Tuning an antibody against a Caudoviricetes rubrerythrin

A glutamine stood partway along a helix of the target, a rubrerythrin from Caudoviricetes, offering an amide that could both donate and accept hydrogen bonds. The starting binder, an antibody Fv made of a heavy-chain and a light-chain variable domain, had gathered its heavy-chain loops around it.

Target sequence: MEIFKTLLDQVDDEICGAKEYAELALSLKDDSPQLSSMYNDLSKQEYSHIQILHSHLLKVYESLGEQTDIVQNLFDWQNKKLIDGAAHVKTLIDMYK

Starting binder: VH: QVQLQESGPGLVKPSETLSLTCTVSGSFLDNFNDHWVRQPPGKGLEGLGVIDDTGKTTYNSALMSRVTISKDNSKSQVSLKMSSLTAADTAVYYCAREEPPLQEFVWGQGTTVTVSS VL: DIQMTQSPSSLSASLGDRVTISCSASQGVSNRLNWYQQKPDGTVKLLIYYGRNKASGVPSRFSGSGSGTDYTLTISSLQPEDIATYYCQQSLTRPPTFGGGTKLEIK

Predicted starting complex, target first:
């Protein structure tokens, strides 16, 4: 259970970091192209960290066996928030073109 | 945008081995879980197997004696081999990649394989 | 492997109708249940993940429900673009397995 919460927090932290980098890349595109490119690269790397950590979050959750409906619904709600956050980051990265 | 493209022969003979390759592009990581799925004419989707990020394979139990999935991460390629083909193996063959965090399938276009004399 | 059974195998409905499609697993899948839409051109898109959550960009008329072995996809008001074949898929155990599909047509 403690490692599950650690992974959940880490996925959220990576989402926040990736979003910040993707936003900086977009805002600097015209004024500082080299810094903009660097932040775009960082945002892509942080997005890959989201994917890795989240896949392991799911593996750890599945290893806990069957859960009560209440616990399952809480996980589904938390997981949807992570998925929506990651989708937002992906959109920002795709906008960089 | 992750894109997958299947390649291989469209026509093969019974008893031969089918060999298909899936090339993945536009991905941030080369080590996602990759699947092969087929759809016979007028029928539903049938999963053939998956190869995970560590290279471990898990196959459809009805087909596992005939199916081998492998990957070459340096070329971003996933391969399917299926031995002892019969006419029942005629289908559209898709590769698909699980994209975290949803583990949603990102599908290739599919390639038609006809098993006929 | 977990067997997935869909009903009905085909369905004909009028525009604006409420449509319900059922999916039953041979053992509990703990909400690891996806719904996919396959358009007539063969393209496949995710509609519902983890039994009840709409994927990004999916219209509000689509909903998923159920638990354990029994799951349902509902279209609250059928639209012309909903002509497709719908598949459930369990993702609890590998290999993931699909239901037989439900072909949806407009009367």
């Amino acid at each position: 259970m403690e490692i599950f919460k650690t992974l959940l927090d880490q996925v959220d932290d990576e989402i926040c970091g990736a979003k910040e980098y993707a936003e900086l890349a977009l805002s600097l595109k015209d004024d500082s192209p080299q810094l903009s490119s660097m932040y775009n690269d960082l945002s892509k790397q942080e997005y890959s960290h989201i994917q890795i950590l989240h896949s392991h979050l799911l593996k750890v959750y599945e290893s806990l066996g069957e859960q009560t409906d209440i616990v399952q619904n809480l996980f589904d709600w938390q997981n949807k928030k992570l998925i929506d956050g990651a989708a937002h980051v992906k959109t920002l990265i795709d906008m960089y073109k | 945008q992750v894109q997958l493209q299947e390649s291989g022969p469209g026509l093969v003979k019974p008893s031969e081995t089918l060999s298909l390759t899936c090339t993945v592009s536009g991905s941030f990581l080369d080590n996602f879980n990759d699947h092969w799925v087929r759809q016979p004419p007028g029928k539903g989707l049938e999963g053939l197997g998956v190869i995970d990020d560590t290279g471990k394979t898990t196959y459809n139990s009805a087909l596992m004696s005939r199916v081998t999935i492998s990957k070459d991460n340096s070329k971003s390629q996933v391969s399917l081999k299926m031995s002892s083909l019969t006419a029942a193996d005629t289908a559209v063959y898709y590769c698909a990649r699980e994209e975290p965090p949803l583990q949603e399938f990102v599908w290739g276009q599919g390639t038609t394989v006809t098993v006929s004399s | 492997d977990i067997q997935m059974t869909q009903s009905p195998s085909s369905l004909s409905a009028s525009l604006g109708d409420r449509v319900t499609i059922s999916c039953s697993a041979s053992q509990g899948v703990s909400n690891r249940l996806n719904w996919y839409q396959q358009k007539p051109d063969g393209t496949v898109k995710l509609l519902i993940y983890y039994g009840r959550n709409k994927a990004s960009g999916v219209p509000s008329r689509f909903s998923g429900s159920g638990s354990g072995t029994d799951y349902t996809l509902t279209i609250s008001s059928l639209q012309p673009e909903d002509i497709a074949t719908y598949y459930c898929q369990q993702s609890l155990t590998r290999p993931p397995t699909f239901g037989g599909g439900t072909k949806l047509e407009i009367k």

Numbering runs sequentially along each chain rather than following an antibody scheme. All structures and binding changes here were computed, and none was measured in the lab.

The glutamine was target Gln51. Nearby, heavy-chain Phe28 rested against target Lys44 and Tyr47, while heavy-chain Pro101 and Leu102 and light-chain Tyr49 met target Ile83. Each trial mutated the best design up to that point, called the reference.

The first trial made heavy-chain p.Glu99Pro in CDR-H3, where the glutamate had hydrogen-bonded to target Gln51. With this mutation, the binder was predicted to rank below the reference, and it was dropped. The model could not place the variant reliably. Proline cannot make that side-chain bond and also constrains the backbone, so either effect might have mattered.

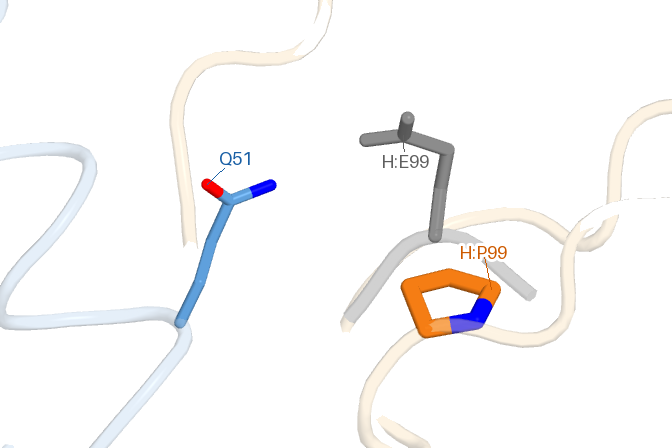
Heavy-chain p.Glu99Pro laid onto the earlier pose near target Gln51, with the old side chain gray, the new one orange and target residues blue. Only one of the repeated predictions is pictured each time, with dashes for its possible hydrogen bonds; some don't hold up in repeat predictions, and the text doesn't count them.

The second trial combined heavy-chain p.Leu29Asn and p.Thr54Asp. Leu29, in CDR-H1, had lain against target Ser48 and Ile52, while Thr54, in CDR-H2, had no lasting contact. Per the model, binding moved upward, and the pair entered the reference. Asn29 kept touching Ile52 and hydrogen-bonded to Ser48 and Gln51, and Asp54 formed a salt bridge with target Lys59, although heavy-chain Glu99 lost its bond to Gln51. Both new side chains suited their polar neighbors, so neither could take sole credit.

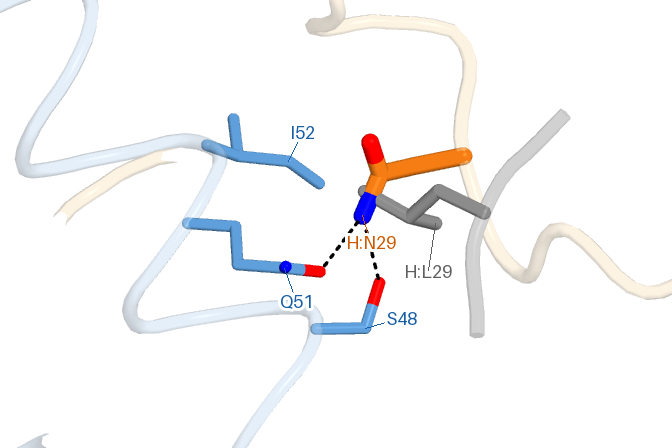
Heavy-chain p.Leu29Asn with target Ser48, Gln51 and Ile52.

The third trial paired heavy-chain p.Asp54Gly with light-chain p.Tyr50Leu. The aspartate had bridged to target Lys59, and the CDR-L2 tyrosine had leaned on target Ile83. The modelled interface was plausibly less stable, and the reference stayed. No dependable pose emerged, but losing a charge, an aromatic ring or both could have been responsible.

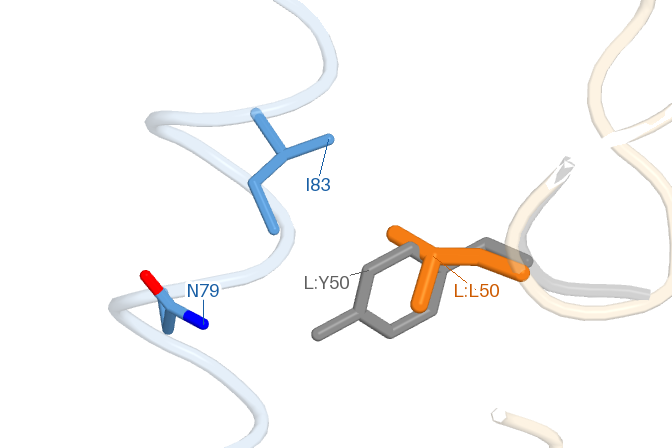
Light-chain p.Tyr50Leu laid onto the earlier pose near target Asn79 and Ile83.

The fourth trial made heavy-chain p.Asn29Gln and p.Asp54Asn, altering the residue bonded to target Ser48 and Gln51 and the one paired with target Lys59. The computed outcome was a destabilized complex, and both were discarded. The pose was uncertain. Chemically these were mild changes, but a longer amide might have overshot its partners, and a neutral one could not form a salt bridge.

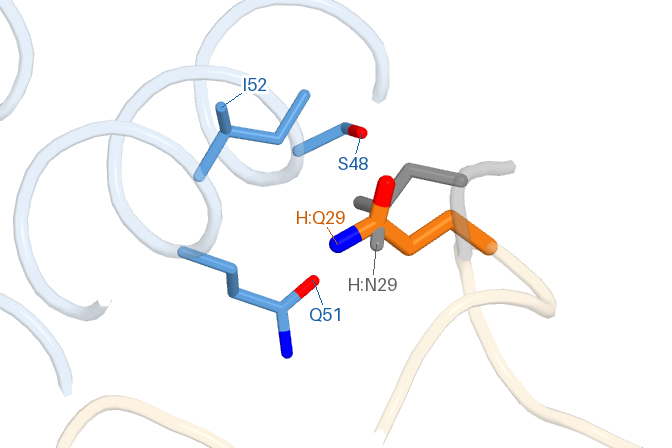
Heavy-chain p.Asn29Gln with target Ser48, Gln51 and Ile52.

The fifth trial brought in heavy-chain p.Phe32Leu and p.Leu102Tyr. Phe32 had only grazed target Gln51, whereas Leu102 had nestled against target Ile83 and Ala87. According to the prediction, the variant bound far worse than the reference, which was kept. No trustworthy pose came back. Tyrosine may have been too bulky against the helix, or the Phe32 ring may have been supporting its own loop.

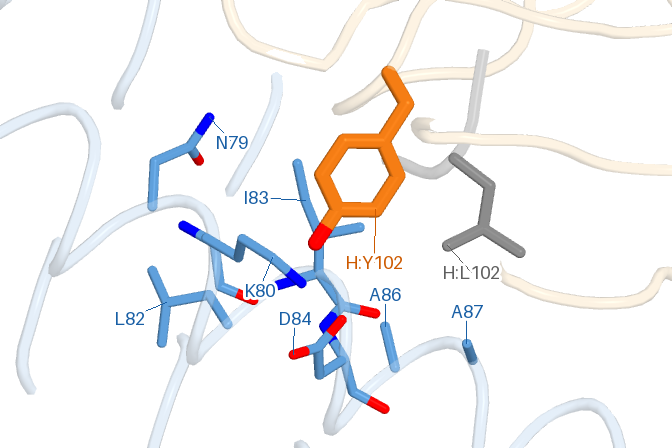
Heavy-chain p.Leu102Tyr laid onto the earlier pose beside the target helix from Asn79 to Ala87.

The sixth trial joined heavy-chain p.Pro100Gln to light-chain p.Asn53Tyr. The proline had contacted target Gln51 and hydrogen-bonded to it through the backbone, and the asparagine had brushed target Lys80 and Asp84. The binder appeared in the model to hold the target much less tightly, so neither was retained. With no reliable placement, a loosened CDR-H3 and a crowded CDR-L2 remained only guesses.

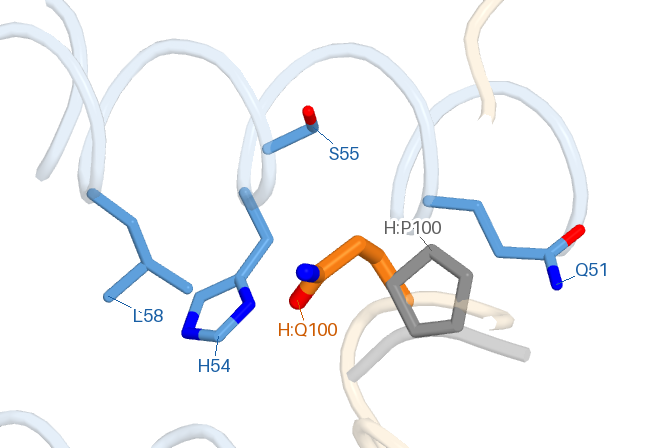
Heavy-chain p.Pro100Gln with target Gln51, His54, Ser55 and Leu58.

The seventh trial made light-chain p.Ser30Arg in CDR-L1, where serine had no consistent contact with the target. The mutant was predicted to rank above the reference and replaced it. Arg30 lay against target Gln72 and formed a salt bridge with Asp76, and light-chain Asn53 gained a hydrogen bond to target Asp84. A long, positive side chain probably reached an acidic surface that serine could not.

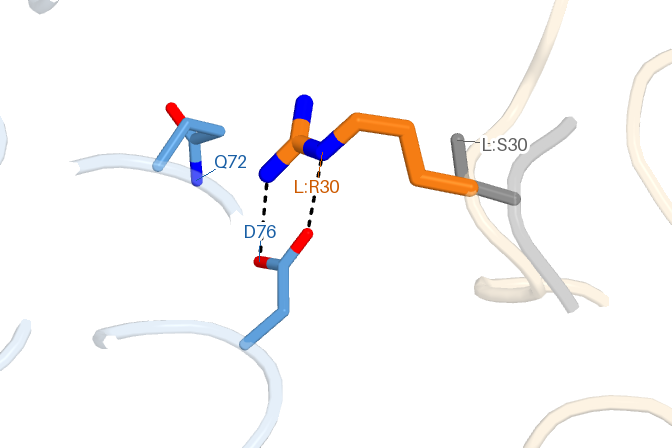
Light-chain p.Ser30Arg with target Gln72 and Asp76.

The eighth trial made heavy-chain p.Asp53Gly, at another CDR-H2 aspartate paired with target Lys59. Per the model, binding moved neither clearly up nor down, and the reference kept its aspartate. Glycine made no stable contact, and heavy-chain Phe28 lost some packing, while heavy-chain Asn31 gained a hydrogen bond to target Ser55. The salt bridge seemed dispensable, perhaps because Asp54 remained next door.

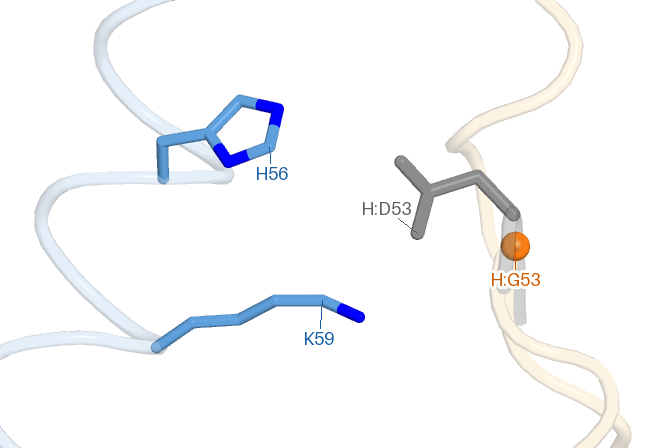
Heavy-chain p.Asp53Gly with target His56 and Lys59.

The ninth trial combined heavy-chain p.Pro101Leu with light-chain p.Tyr49Arg. The proline had touched target His54, Ile83 and Ala86, and the framework tyrosine had covered target Ile83 and Ala87. The predicted interface was plausibly more stable, and this design became the reference. The binder shifted on the target. Leu101 kept the proline's partners and also reached Tyr47, Ile50 and Gln51, Arg49 stayed against Ile83, and heavy-chain Phe28 picked up target Tyr47 and Ile93. Leucine seemed to fill the space between helices more fully, though this trial could not separate the two mutations.

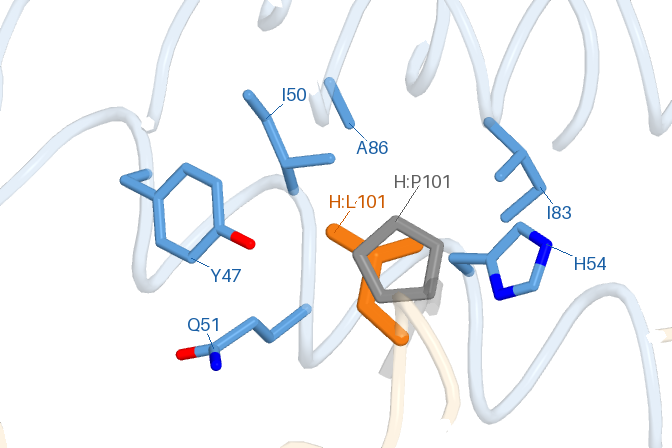
Heavy-chain p.Pro101Leu with target Tyr47, Ile50, Gln51, His54, Ile83 and Ala86.

The tenth trial made light-chain p.Arg49Tyr, reverting the residue that rested on target Ile83. The computed outcome was a destabilized complex, so arginine stayed. Tyrosine still touched Ile83, but heavy-chain Leu101 no longer did, and the hydrogen bond to target Ser48 passed from heavy-chain Asn29 to Asn31. Arginine therefore seemed to contribute in its own right, perhaps because its flexible chain let Leu101 settle.

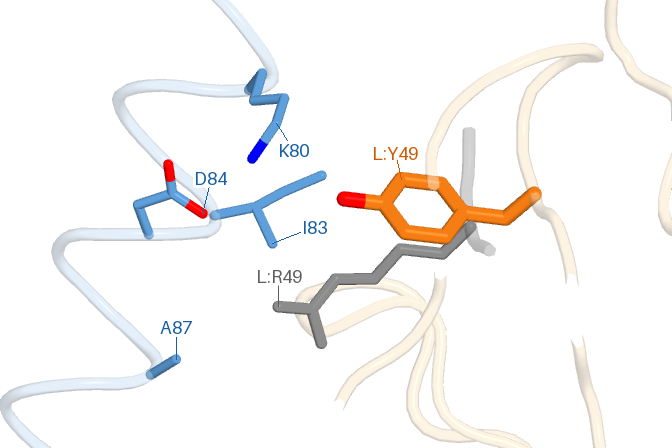
Light-chain p.Arg49Tyr with target Lys80, Ile83, Asp84 and Ala87.

The eleventh trial made light-chain p.Arg49Tyr together with light-chain p.Lys54Leu, changing the Ile83 contact and a CDR-L2 lysine that stood clear of the target. According to the prediction, the variant bound worse than the reference, and it was set aside. Tyr49 only skimmed target Lys80 and Ile83, Leu54 found no partner, and heavy-chain Leu101 again lost Ile83. The reversion was the likelier cause, having fared poorly alone.

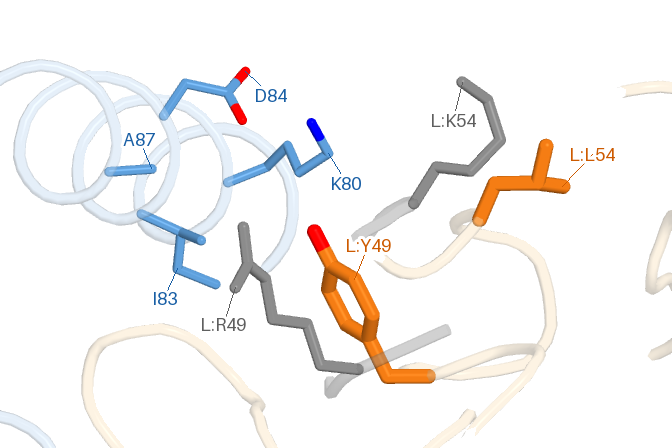
Light-chain p.Arg49Tyr and p.Lys54Leu with target Lys80, Ile83, Asp84 and Ala87.

The twelfth trial made heavy-chain p.Pro100Leu, at a proline that by then had only glancing contact with target Gln51. In the model the binder appeared to hold on less tightly, and proline was retained. Leucine made no steady contact. So small a change in contacts did not explain the result, but proline may have been holding CDR-H3 in shape, which would also fit the earlier glutamine variant.

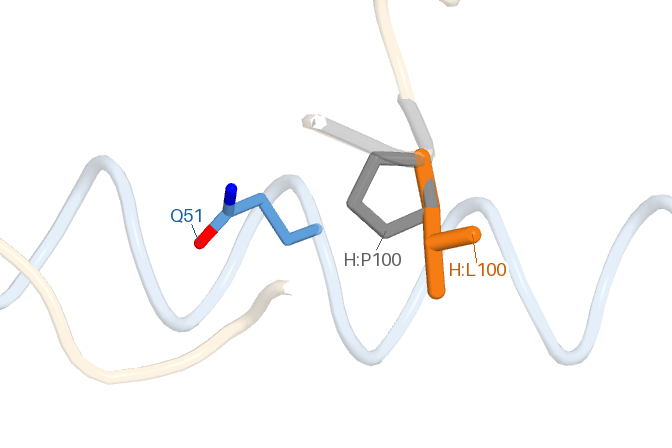
Heavy-chain p.Pro100Leu with target Gln51.

The thirteenth trial paired heavy-chain p.Asn33Asp and p.Leu102Ile. Asn33 had no regular target partner, while Leu102 now sat against target Ala86, Ala87 and Lys90. The binder was predicted to rank below the reference, and the pair was dropped. Asp33 stayed out of contact, Ile102 traded Lys90 for Ile83, and heavy-chain Asn31 lost its backbone bond to target Gln51. Either the new charge near Asn31 or the altered packing could have been to blame.

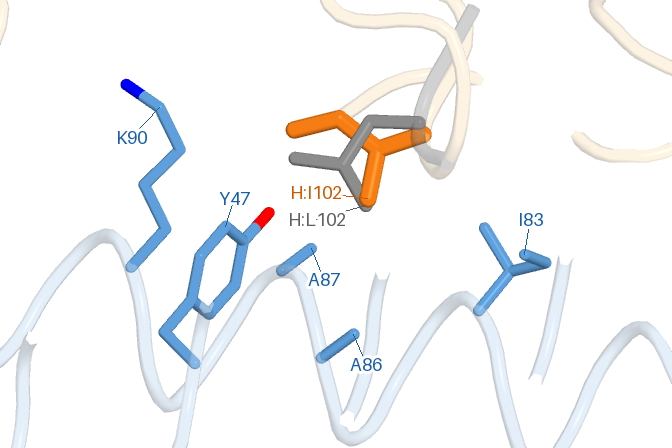
Heavy-chain p.Leu102Ile with target Tyr47, Ile83, Ala86, Ala87 and Lys90.

The fourteenth trial made heavy-chain p.Glu99Ile and p.Leu101Trp. In this reference, Glu99 hydrogen-bonded to target Tyr47 and Gln51, and Leu101 filled the space between the helices. Per the model, binding moved sharply downward, and the reference stood. The variant could not be positioned with confidence. Isoleucine could not supply those hydrogen bonds, and tryptophan may have been too large, but their effects were not separable.

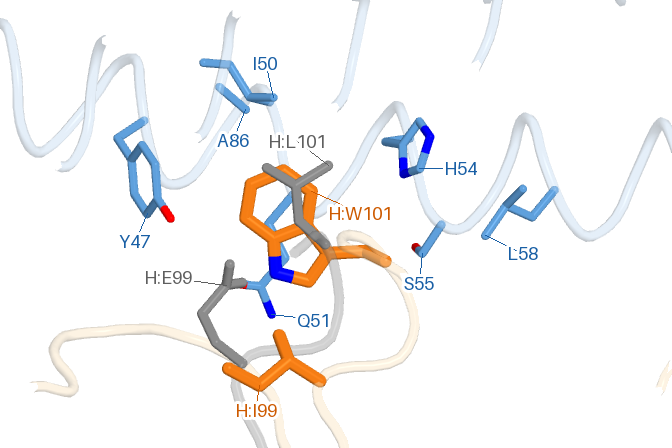
Heavy-chain p.Leu101Trp and p.Glu99Ile with target residues including Tyr47, Ile50, Gln51, His54 and Ala86.

The fifteenth trial combined heavy-chain p.Leu102Ile with light-chain p.Leu92Tyr. The heavy-chain leucine had touched target Ala86, Ala87 and Lys90, and the CDR-L3 leucine had touched target Glu62. The modelled interface was plausibly about as stable as before, and the reference was unchanged. Ile102 again moved toward Ile83, Tyr92 kept the Glu62 contact, and heavy-chain Glu104 gained a salt bridge with target Lys90. Isoleucine seemed tolerable here, which cast some suspicion on Asp33 in the thirteenth trial.

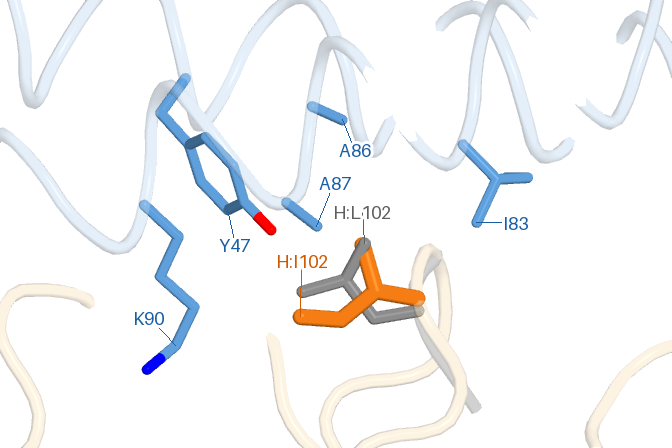
Heavy-chain p.Leu102Ile with target Tyr47, Ile83, Ala86, Ala87 and Lys90.

The best design overall came from the ninth trial. It carried heavy-chain p.Leu29Asn, p.Thr54Asp and p.Pro101Leu with light-chain p.Ser30Arg and p.Tyr49Arg, and it was predicted to bind far better than the start, with a confidently modelled interface.

Final binder: VH: QVQLQESGPGLVKPSETLSLTCTVSGSFNDNFNDHWVRQPPGKGLEGLGVIDDDGKTTYNSALMSRVTISKDNSKSQVSLKMSSLTAADTAVYYCAREEPLLQEFVWGQGTTVTVSS VL: DIQMTQSPSSLSASLGDRVTISCSASQGVRNRLNWYQQKPDGTVKLLIRYGRNKASGVPSRFSGSGSGTDYTLTISSLQPEDIATYYCQQSLTRPPTFGGGTKLEIK

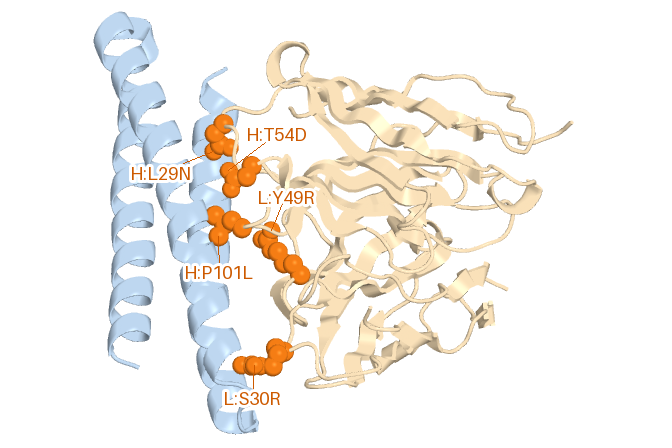
The whole final complex, with the target pale blue, the binder pale orange and side chains that differ from the start as orange spheres.

Against this target, the predictions favored medium-sized aliphatic side chains at heavy-chain 101 and 102, covering the surface from Tyr47 and Ile50 across to Ile83, Ala86 and Ala87, with heavy-chain Phe28 packed alongside. Around target Gln51 they favored hydrogen-bonding partners, namely heavy-chain Asn29, Asn31 and Glu99, with proline kept at heavy-chain 100.

On the light chain, they favored arginine at 49, beside target Ile83, and positive side chains toward the target's acidic end. Light-chain Arg32 paired with Glu62 and Arg52 with Asp76, while Arg30 ended up bonding to the backbone of target Tyr61, Glu62 and Gly65. The CDR-H2 salt bridges to target Lys59 were absent from the final interface and looked less central.

The predictions argued against replacing heavy-chain Glu99 with a nonpolar residue, removing heavy-chain Pro100, or restoring light-chain Tyr49 alongside heavy-chain Leu101. They also cautioned against large aromatics at heavy-chain 101 and 102, though those were only tried in company with other mutations.